Substitutions in a nanobody against an IS200/IS605 family transposase

The surface covered by the starting nanobody comprised a strand, nearby loops and parts of two helices of the target, an IS200/IS605 family transposase from Phycisphaerae. All structures and effects on binding were computational judgments drawn from predicted interfaces, and none was measured. Residues were numbered sequentially along each chain, without antibody-specific numbering.

Target sequence: MPRNVYWELHYHFVWRTKDNSPMLAPAVEQLTHKFLVHRALQTPEAIVHAVGGIEDHVHMAVSLPPTVQLAEWVGDLKGATSHHINHGPSGPGALAWQTGYGVVSFGKRDLPWVVEYVRNQREHHAAGRVQDRLERITQMEVSPPEGEPC

Starting binder sequence: QVQLQESGGGLVQAGESLRLSCAASGGTFSLYYMGWFRQAPGKEREFVASITGSGTTSYAMDFVKGRFTISRDNSKNTLYLQMNSLKPEDTAVYYCAAARFIPRDGDTEFLDYWGQGTQVTVSS

Predicted structure:
């Protein structure tokens, strides 16, 4: 792709651990988030604005050039990260991801609040102040009848 | 890919002011996290100030914040450090840095791009 293209593309990614298992305890989480940043920055011109999450999911706010194929990019991140963690000090089976991810784009005016949301995941989830658009990975189209507990 | 070039250093008397500039070339300057660091002879490089692409600033110590101001002009791809009321203790090589990620704790591991530095010397 020519270097003369103007782009301004900001994405929020979210994905979960296998079966929402709380695999991202603090030590595993720290290693996981650090590796995610290192791997994401192997993409030329990528900017990582924030990485965050709690024990069962990860959020990333990034800017990526238009040459990046998003599905392949996040798939590589997820696969490389679980491989790295499971072959490191945490031992085999320490980390497995659920299939799927959520991605949304956002404008630069939203960047400060998206970064704040990603960086303070524990506080947002503990207080019940979650952003549905940024937590959505897969939506079940078939719901229980009205009045059933969610 | 990002190249950084500092300018504006020099020899000044205590109490005077200097404005450092850092010209950046490459990519999407407005998205990069930018900062100033300094290194006095025989000492480790230390954080001075940083600024996000949206303009949020951070300073190392209260006395720096009261005398030094970091700013950026995204239309000119330039980072600035205004240094007022200079003291001999401010004598150092000042470095511009850029990052594609900054950890919240000020860890420099992800500072990928550095300028060559500009000397600031403050005589008493």
């Amino acid at each position: 792709m020519p270097r003369n293209v103007y782009w301004e593309l900001h994405y929020h990614f979210v994905w979960r651990t296998k079966d929402n298992s709380p695999m991202l305890a603090p030590a595993v989480e720290q290693l996981t988030h650090k590796f995610l940043v290192h791997r994401a920055l192997q993409t030329p011109e990528a900017i990582v604005h924030a990485v965050g999450g709690i024990e069962d999911h990860v959020h990333m706010a990034v800017s990526l050039p238009p040459t990046v194929q998003l599905a392949e990019w996040v798939g590589d991140l997820k696969g490389a990260t679980s491989h790295h963690i499971n072959h490191g000090p945490s031992g085999p089976g320490a980390l497995a991801w659920q299939t799927g991810y959520g991605v949304v784009s956002f404008g630069k005016r939203d960047l400060p609040w998206v970064v704040e949301y990603v960086r303070n995941q524990r506080e947002h989830h503990a207080a019940g102040r979650v952003q549905d658009r940024l937590e959505r990975i897969t939506q079940m189209e078939v719901s229980p009848p009205e009045g059933e507990p969610c | 890919q990002v190249q950084l070039q500092e300018s504006g250093g020099g020899l000044v008397q205590a109490g005077e002011s200097l404005r450092l500039s850092c010209a950046a070339s490459g990519g999407t300057f407005s998205l990069y996290y930018m900062g100033w660091f300094r290194q006095a002879p025989g000492k480790e490089r230390e954080f001075v100030a940083s600024i996000t692409g949206s303009g949020t600033t951070s300073y190392a110590m209260d006395f720096v914040k009261g005398r030094f101001t970091i700013s950026r002009d995204n239309s000119k791809n330039t980072l600035y450090l205004q240094m007022n009321s200079l003291k001999p203790e401010d004598t150092a090589v000042y470095y511009c840095a850029a990052a594609r990620f900054i950890p919240r704790d000020g860890d420099t591991e992800f500072l990928d791009y550095w300028g060559q530095g500009t000397q600031v010397t403050v005589s008493s």

In the starting model, binder Leu31, Tyr32 and Tyr33 of CDR1 lay against target Ile47 and His49. In CDR3, Arg100 bound the target backbone between Leu41 and Val48, Phe101 and Phe110 covered target Val37, and Glu109 formed a salt bridge with target Lys34. Each mutant was made from, and compared with, the running best, initially this design.

Mutant 1. Checked in silico, Ile102Pro looked like a large downgrade. Binder Ile102 in CDR3 had only grazed target Arg119, yet the mutant had no reliable binding pose. Proline lacks an amide hydrogen and restricts the backbone, so it may have distorted the loop beside binder Arg100 and Phe101.

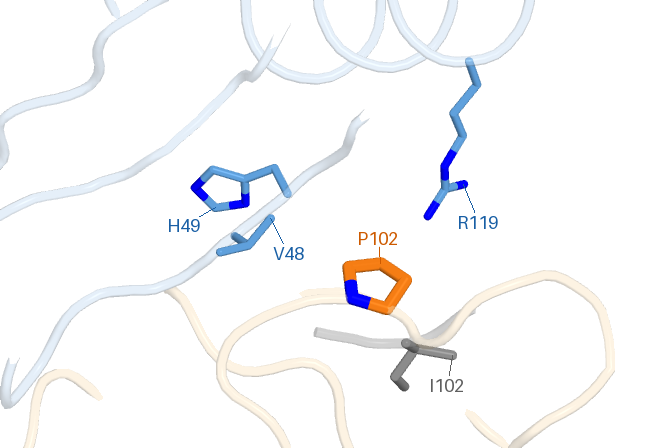
Ile102Pro laid onto the earlier pose near target Val48, His49 and Arg119, with the old side chain gray, the new one orange and target residues blue. Here and below, any dashes link polar atoms that lie close in one sampled model; some don't hold up in repeat predictions, and the text doesn't count them.

Mutant 2. The effect of Leu31Arg with Ser58Thr was to raise predicted affinity. Binder Leu31 had rested on target Ile47; Arg31 kept that contact, lay against Trp7 and hydrogen-bonded to its backbone. Position 58 in CDR2 made no persistent contact before or after. Elsewhere, binder Tyr33 gained packing on Ile47 and Arg100 on Ala46, while Arg104 lost a hydrogen bond to the backbone of target Arg119. Arginine's reach and polar tip offered a plausible explanation, although neither substitution was tested alone. Both were carried forward.

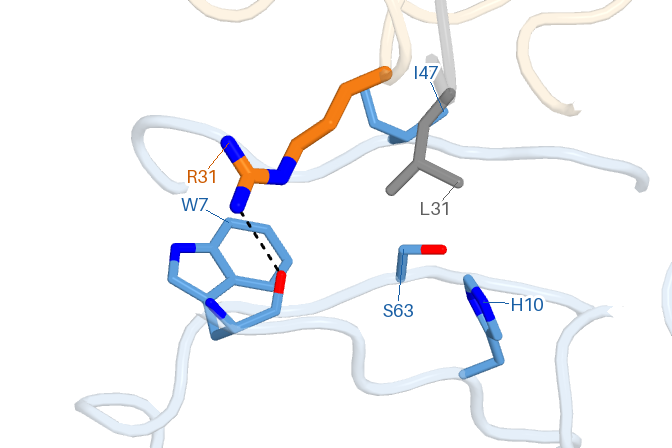
Leu31Arg with target Trp7, His10, Ile47 and Ser63.

Mutant 3. Introduced together, Tyr33Ala and Phe101Val gave a severely compromised predicted affinity. Binder Tyr33 had covered target Ile47 and His49 and hydrogen-bonded to the histidine, while Phe101 had lain on Val37 and Val48. With both rings removed, no dependable pose emerged, and this mutant alone could not show which loss mattered.

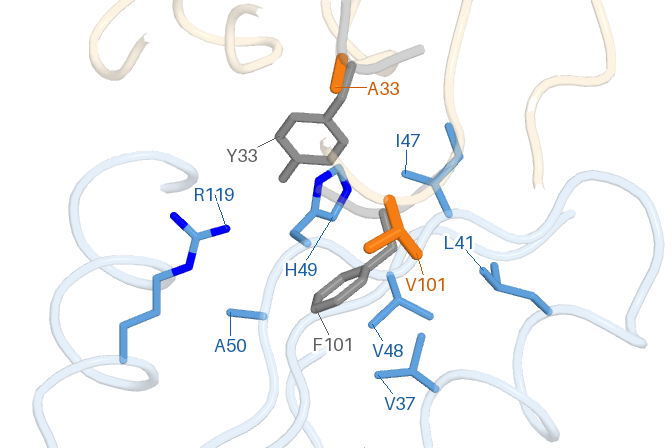
Tyr33Ala and Phe101Val with target Val37, Leu41, Ile47, Val48 and His49.

Mutant 4. Thr52Ser with Phe101Val looked like an upgrade in silico. Neither residue at binder position 52 in CDR2 held a stable contact, and Val101 only brushed target Val37, Leu41 and Val48, so the contacts did not explain the gain. The ring at 101 was evidently dispensable here, which pointed to Tyr33Ala as the likelier problem in mutant 3. This mutant became the running best.

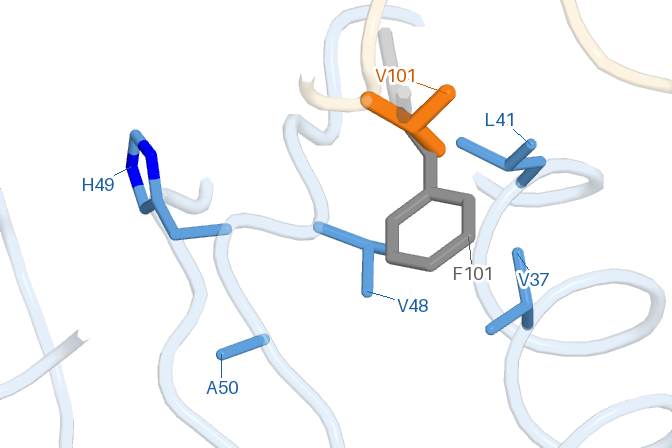
Phe101Val with target Val37, Leu41 and Val48.

Mutant 5. Thr57Leu raised the computed affinity. Binder Thr57 in CDR2 had scarcely reached target Pro112, whereas leucine packed against Leu111, Pro112 and Val115, a nonpolar patch on one helix. Binder Thr56 also gained a hydrogen bond to the backbone of target Lys108, and Val101 settled against Leu41. The longer hydrophobic side chain probably gave CDR2 a foothold on that helix. The substitution was kept.

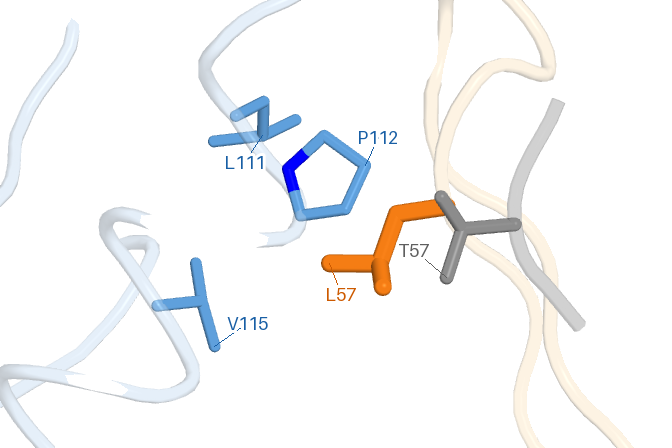
Thr57Leu with target Leu111, Pro112 and Val115.

Mutant 6. With Leu57Gly introduced, predicted affinity was heavily compromised. Glycine retained none of the packing on target Leu111, Pro112 and Val115, and the hydrogen bond from binder Thr56 to target Lys108 disappeared. The order of leucine above threonine above glycine was consistent with a benefit from covering this patch, although glycine may also have loosened the loop.

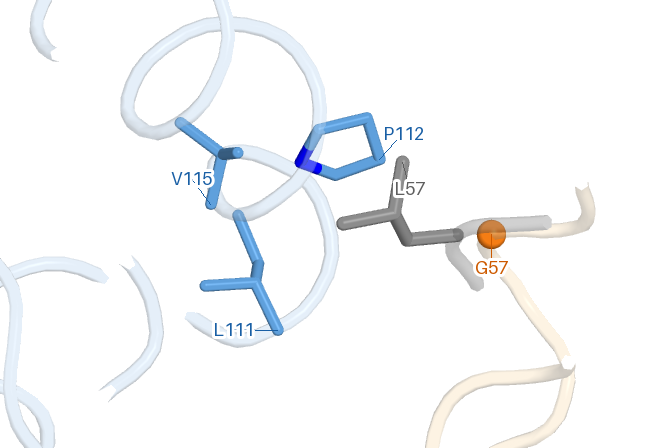
Leu57Gly with target Leu111, Pro112 and Val115.

Mutant 7. Checked in silico, Tyr59Phe with Arg100Ser appeared to be a major downgrade. Binder Tyr59 had made only glancing contact with target Val115 and Arg119. Arg100, in contrast, had hydrogen-bonded to the backbone of target Leu41, Thr43 and Ala46, packed against Leu41, Ala46 and Ile47, and paired its own backbone with that of Val48. The mutant could not be placed with confidence, most likely because serine was too short to reach those sites.

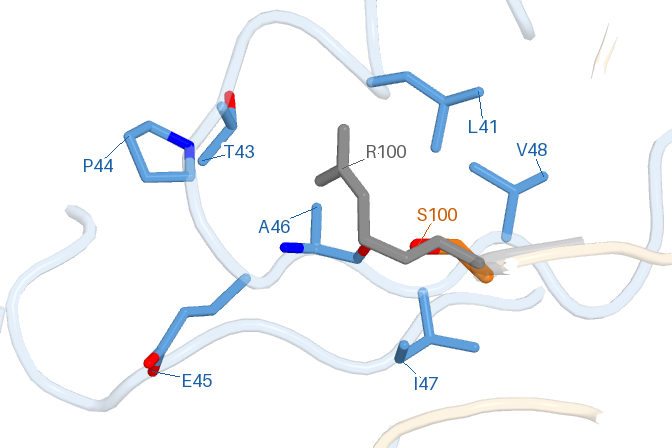
Arg100Ser laid onto the earlier pose near target Leu41, Thr43, Ala46, Ile47 and Val48.

Mutant 8. Together, Ser52Phe and Ile102Val lowered predicted affinity. Binder Ser52 had lightly touched target Leu111, and phenylalanine packed on Ile47, His49 and Leu111. Val102 kept the contact with His49 that Ile102 made in the running best. Binder Thr56 gained packing on Leu111 but lost its hydrogen bond to Lys108, and Leu57 lost Val115. The ring may have shifted CDR2 on the helix, but its effect could not be separated from that of the smaller residue at 102.

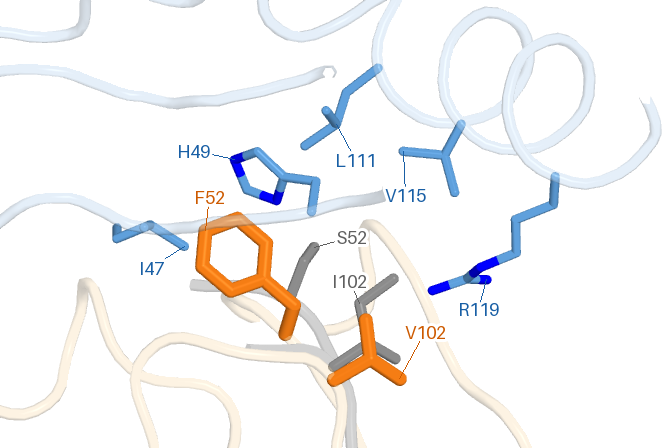
Ser52Phe and Ile102Val with target Ile47, His49, Leu111 and Val115.

Mutant 9. Introduced into the binder, Tyr59Arg and Phe110Glu compromised the modelled affinity. Arg59 placed a positive charge near target Arg119. Binder Phe110 had covered target Val37, His38 and Leu41, whereas glutamate only skimmed Leu41. Charge repulsion, lost packing or a carboxylate beside a largely nonpolar surface could each have contributed.

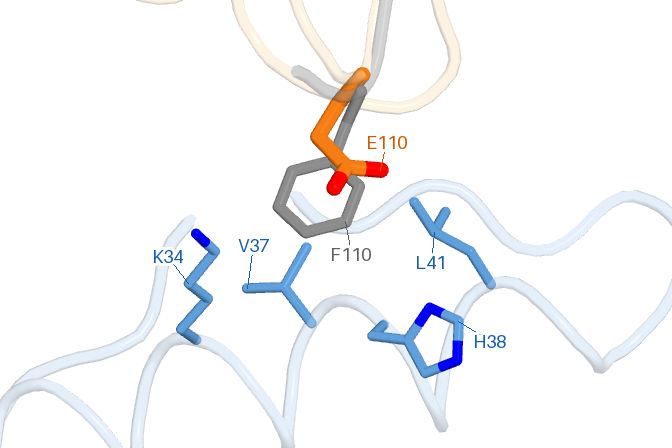
Phe110Glu with target Lys34, Val37, His38 and Leu41.

Mutant 10. Tyr59Leu with Phe110Val looked roughly neutral in silico. Binder Leu59 made no lasting contact, and Val110, like Glu110, kept only a light touch on target Leu41. Because the same packing was lost without an evident penalty, the introduced charges became the likelier explanation for mutant 9. The running best was retained.

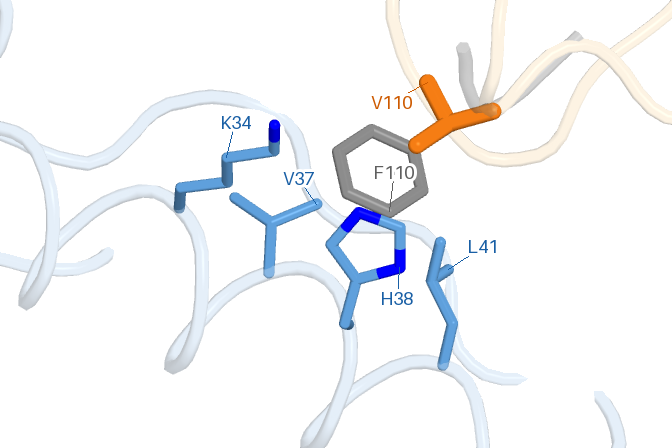
Phe110Val with target Lys34, Val37, His38 and Leu41.

Mutant 11. Tyr33Arg and Ile102Asn sharply lowered computed affinity. Both original binder residues had packed against target His49, with Tyr33 also hydrogen-bonding to it and covering Ile47. The mutant yielded no trustworthy pose. A flexible cation and a small amide were probably poor replacements for a ring and a hydrophobic branch over this strand, although their effects were not separated.

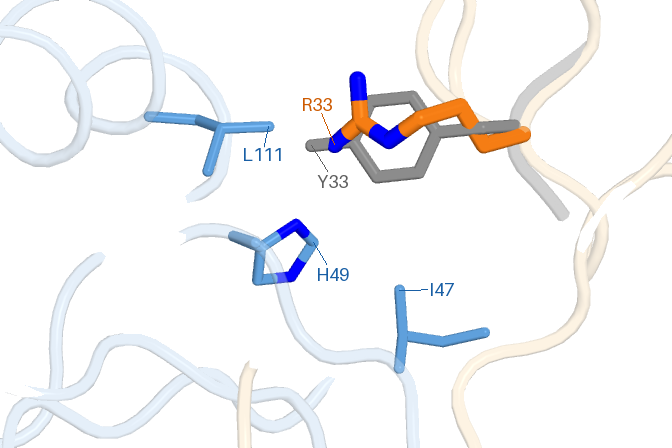
Tyr33Arg laid onto the earlier pose near target Ile47, His49 and Leu111.

Mutant 12. Introduced together, Tyr59Phe and Arg100Gln left predicted affinity badly compromised, again without a reliable pose. Glutamine can donate hydrogen bonds, but it is shorter than arginine and uncharged, and presumably could not bridge the backbone of target Leu41, Thr43 and Ala46. As in mutant 7, a contribution from binder Phe59 could not be excluded.

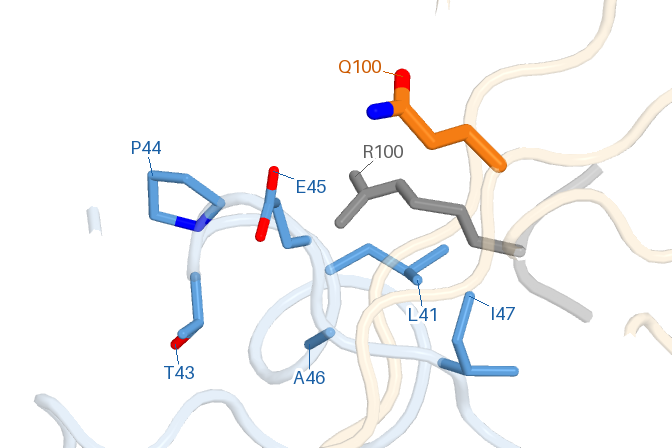
Arg100Gln laid onto the earlier pose near target Leu41, Thr43, Ala46 and Ile47.

Mutant 13. Checked alone in silico, Arg100Gly looked like a large downgrade. Without the side chain that had bound the target backbone from Leu41 to Ala46, the binder had no well-defined pose. Replacing Arg100 was therefore enough to disrupt the modelled interface, which supported the same reading of mutants 7 and 12. Its guanidinium group probably suited the carbonyl oxygens exposed where the target helix ended in a loop.

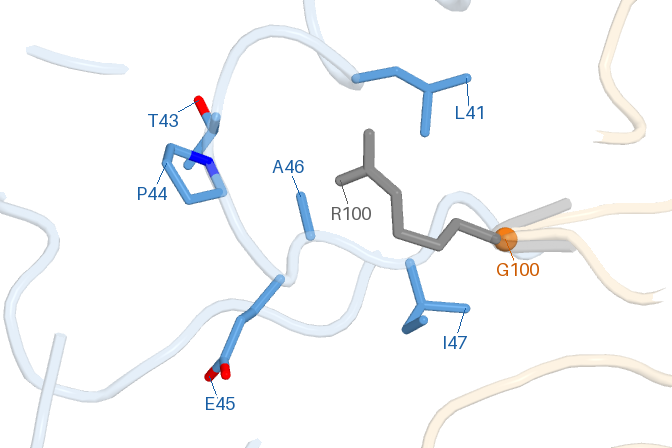
Arg100Gly laid onto the earlier pose near target Leu41, Thr43, Ala46 and Ile47.

Mutant 14. Ser52Trp with Tyr59Gln kept predicted affinity about the same. Binder Trp52 packed against target His10, His49 and Leu111, while Gln59 only grazed Arg119. Binder Glu109 gained packing on target Lys34, but Thr56 again lost its hydrogen bond to Lys108. Gains and losses may have cancelled, and the tolerance of tryptophan argued against bulk alone as the problem in mutant 8. Neither substitution was kept.

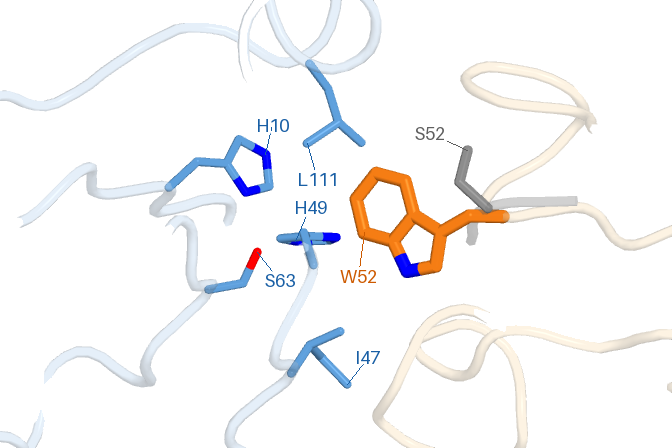
Ser52Trp with target His10, Ile47, His49 and Leu111.

Mutant 15. Introduced into the binder, Arg31Ala and Pro103Leu gave a greatly compromised predicted affinity. In the running best, binder Arg31 packed on target Trp7; alanine only brushed Ile47. Position 103 had no consistent contact in either form. Binder Leu57 also lost target Leu111 and Pro112, and Thr56 lost its hydrogen bond to Lys108. These distant losses suggested that the binder had shifted, whether through the missing Trp7 contact or a change in CDR3 shape without its proline.

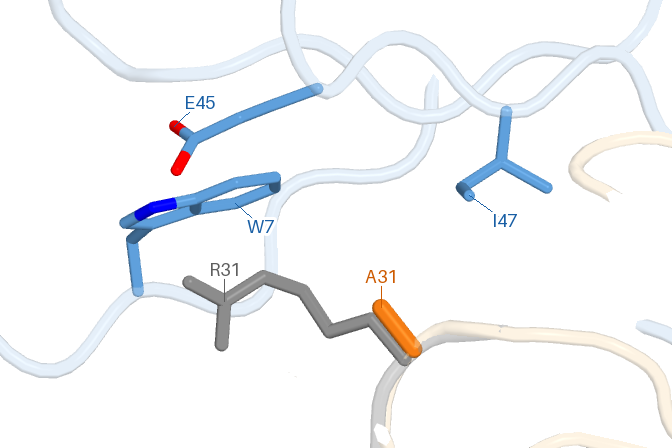
Arg31Ala with target Trp7, Glu45 and Ile47.

The best design overall was mutant 5, which carried Leu31Arg, Thr52Ser, Thr57Leu, Ser58Thr and Phe101Val. It had a confidently modelled interface and was predicted to bind far better than the starting design.

Final binder sequence: QVQLQESGGGLVQAGESLRLSCAASGGTFSRYYMGWFRQAPGKEREFVASISGSGTLTYAMDFVKGRFTISRDNSKNTLYLQMNSLKPEDTAVYYCAAARVIPRDGDTEFLDYWGQGTQVTVSS

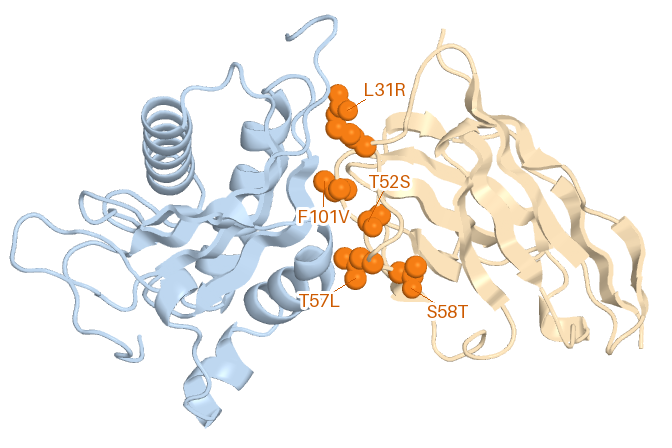
The final complex, with the target pale blue, the binder pale orange and the side chains that differ from the start as orange spheres.

The predictions favored two anchors, each supported by single substitutions: arginine at binder position 100, bonding to the backbone of target Leu41, Thr43 and Ala46, and a hydrophobic leucine at 57, covering target Leu111, Pro112 and Val115. Paired substitutions suggested a preference for tyrosine at 33 over target Ile47 and His49, a branched hydrophobic residue at 102 beside His49, and a long side chain such as arginine at 31 against Trp7. Valine sufficed at 101 and was tolerated at 110, while large rings at 52 brought no net gain. The salt bridge from binder Glu109 to target Lys34 was retained but never tested.

The predictions argued against shortening Arg100, or placing glycine at 57 or proline at 102. Less certainly, they disfavored replacing Tyr33 or Pro103, adding positive charge at 59 near target Arg119, and setting an acidic side chain at 110 beside target Val37 and Leu41.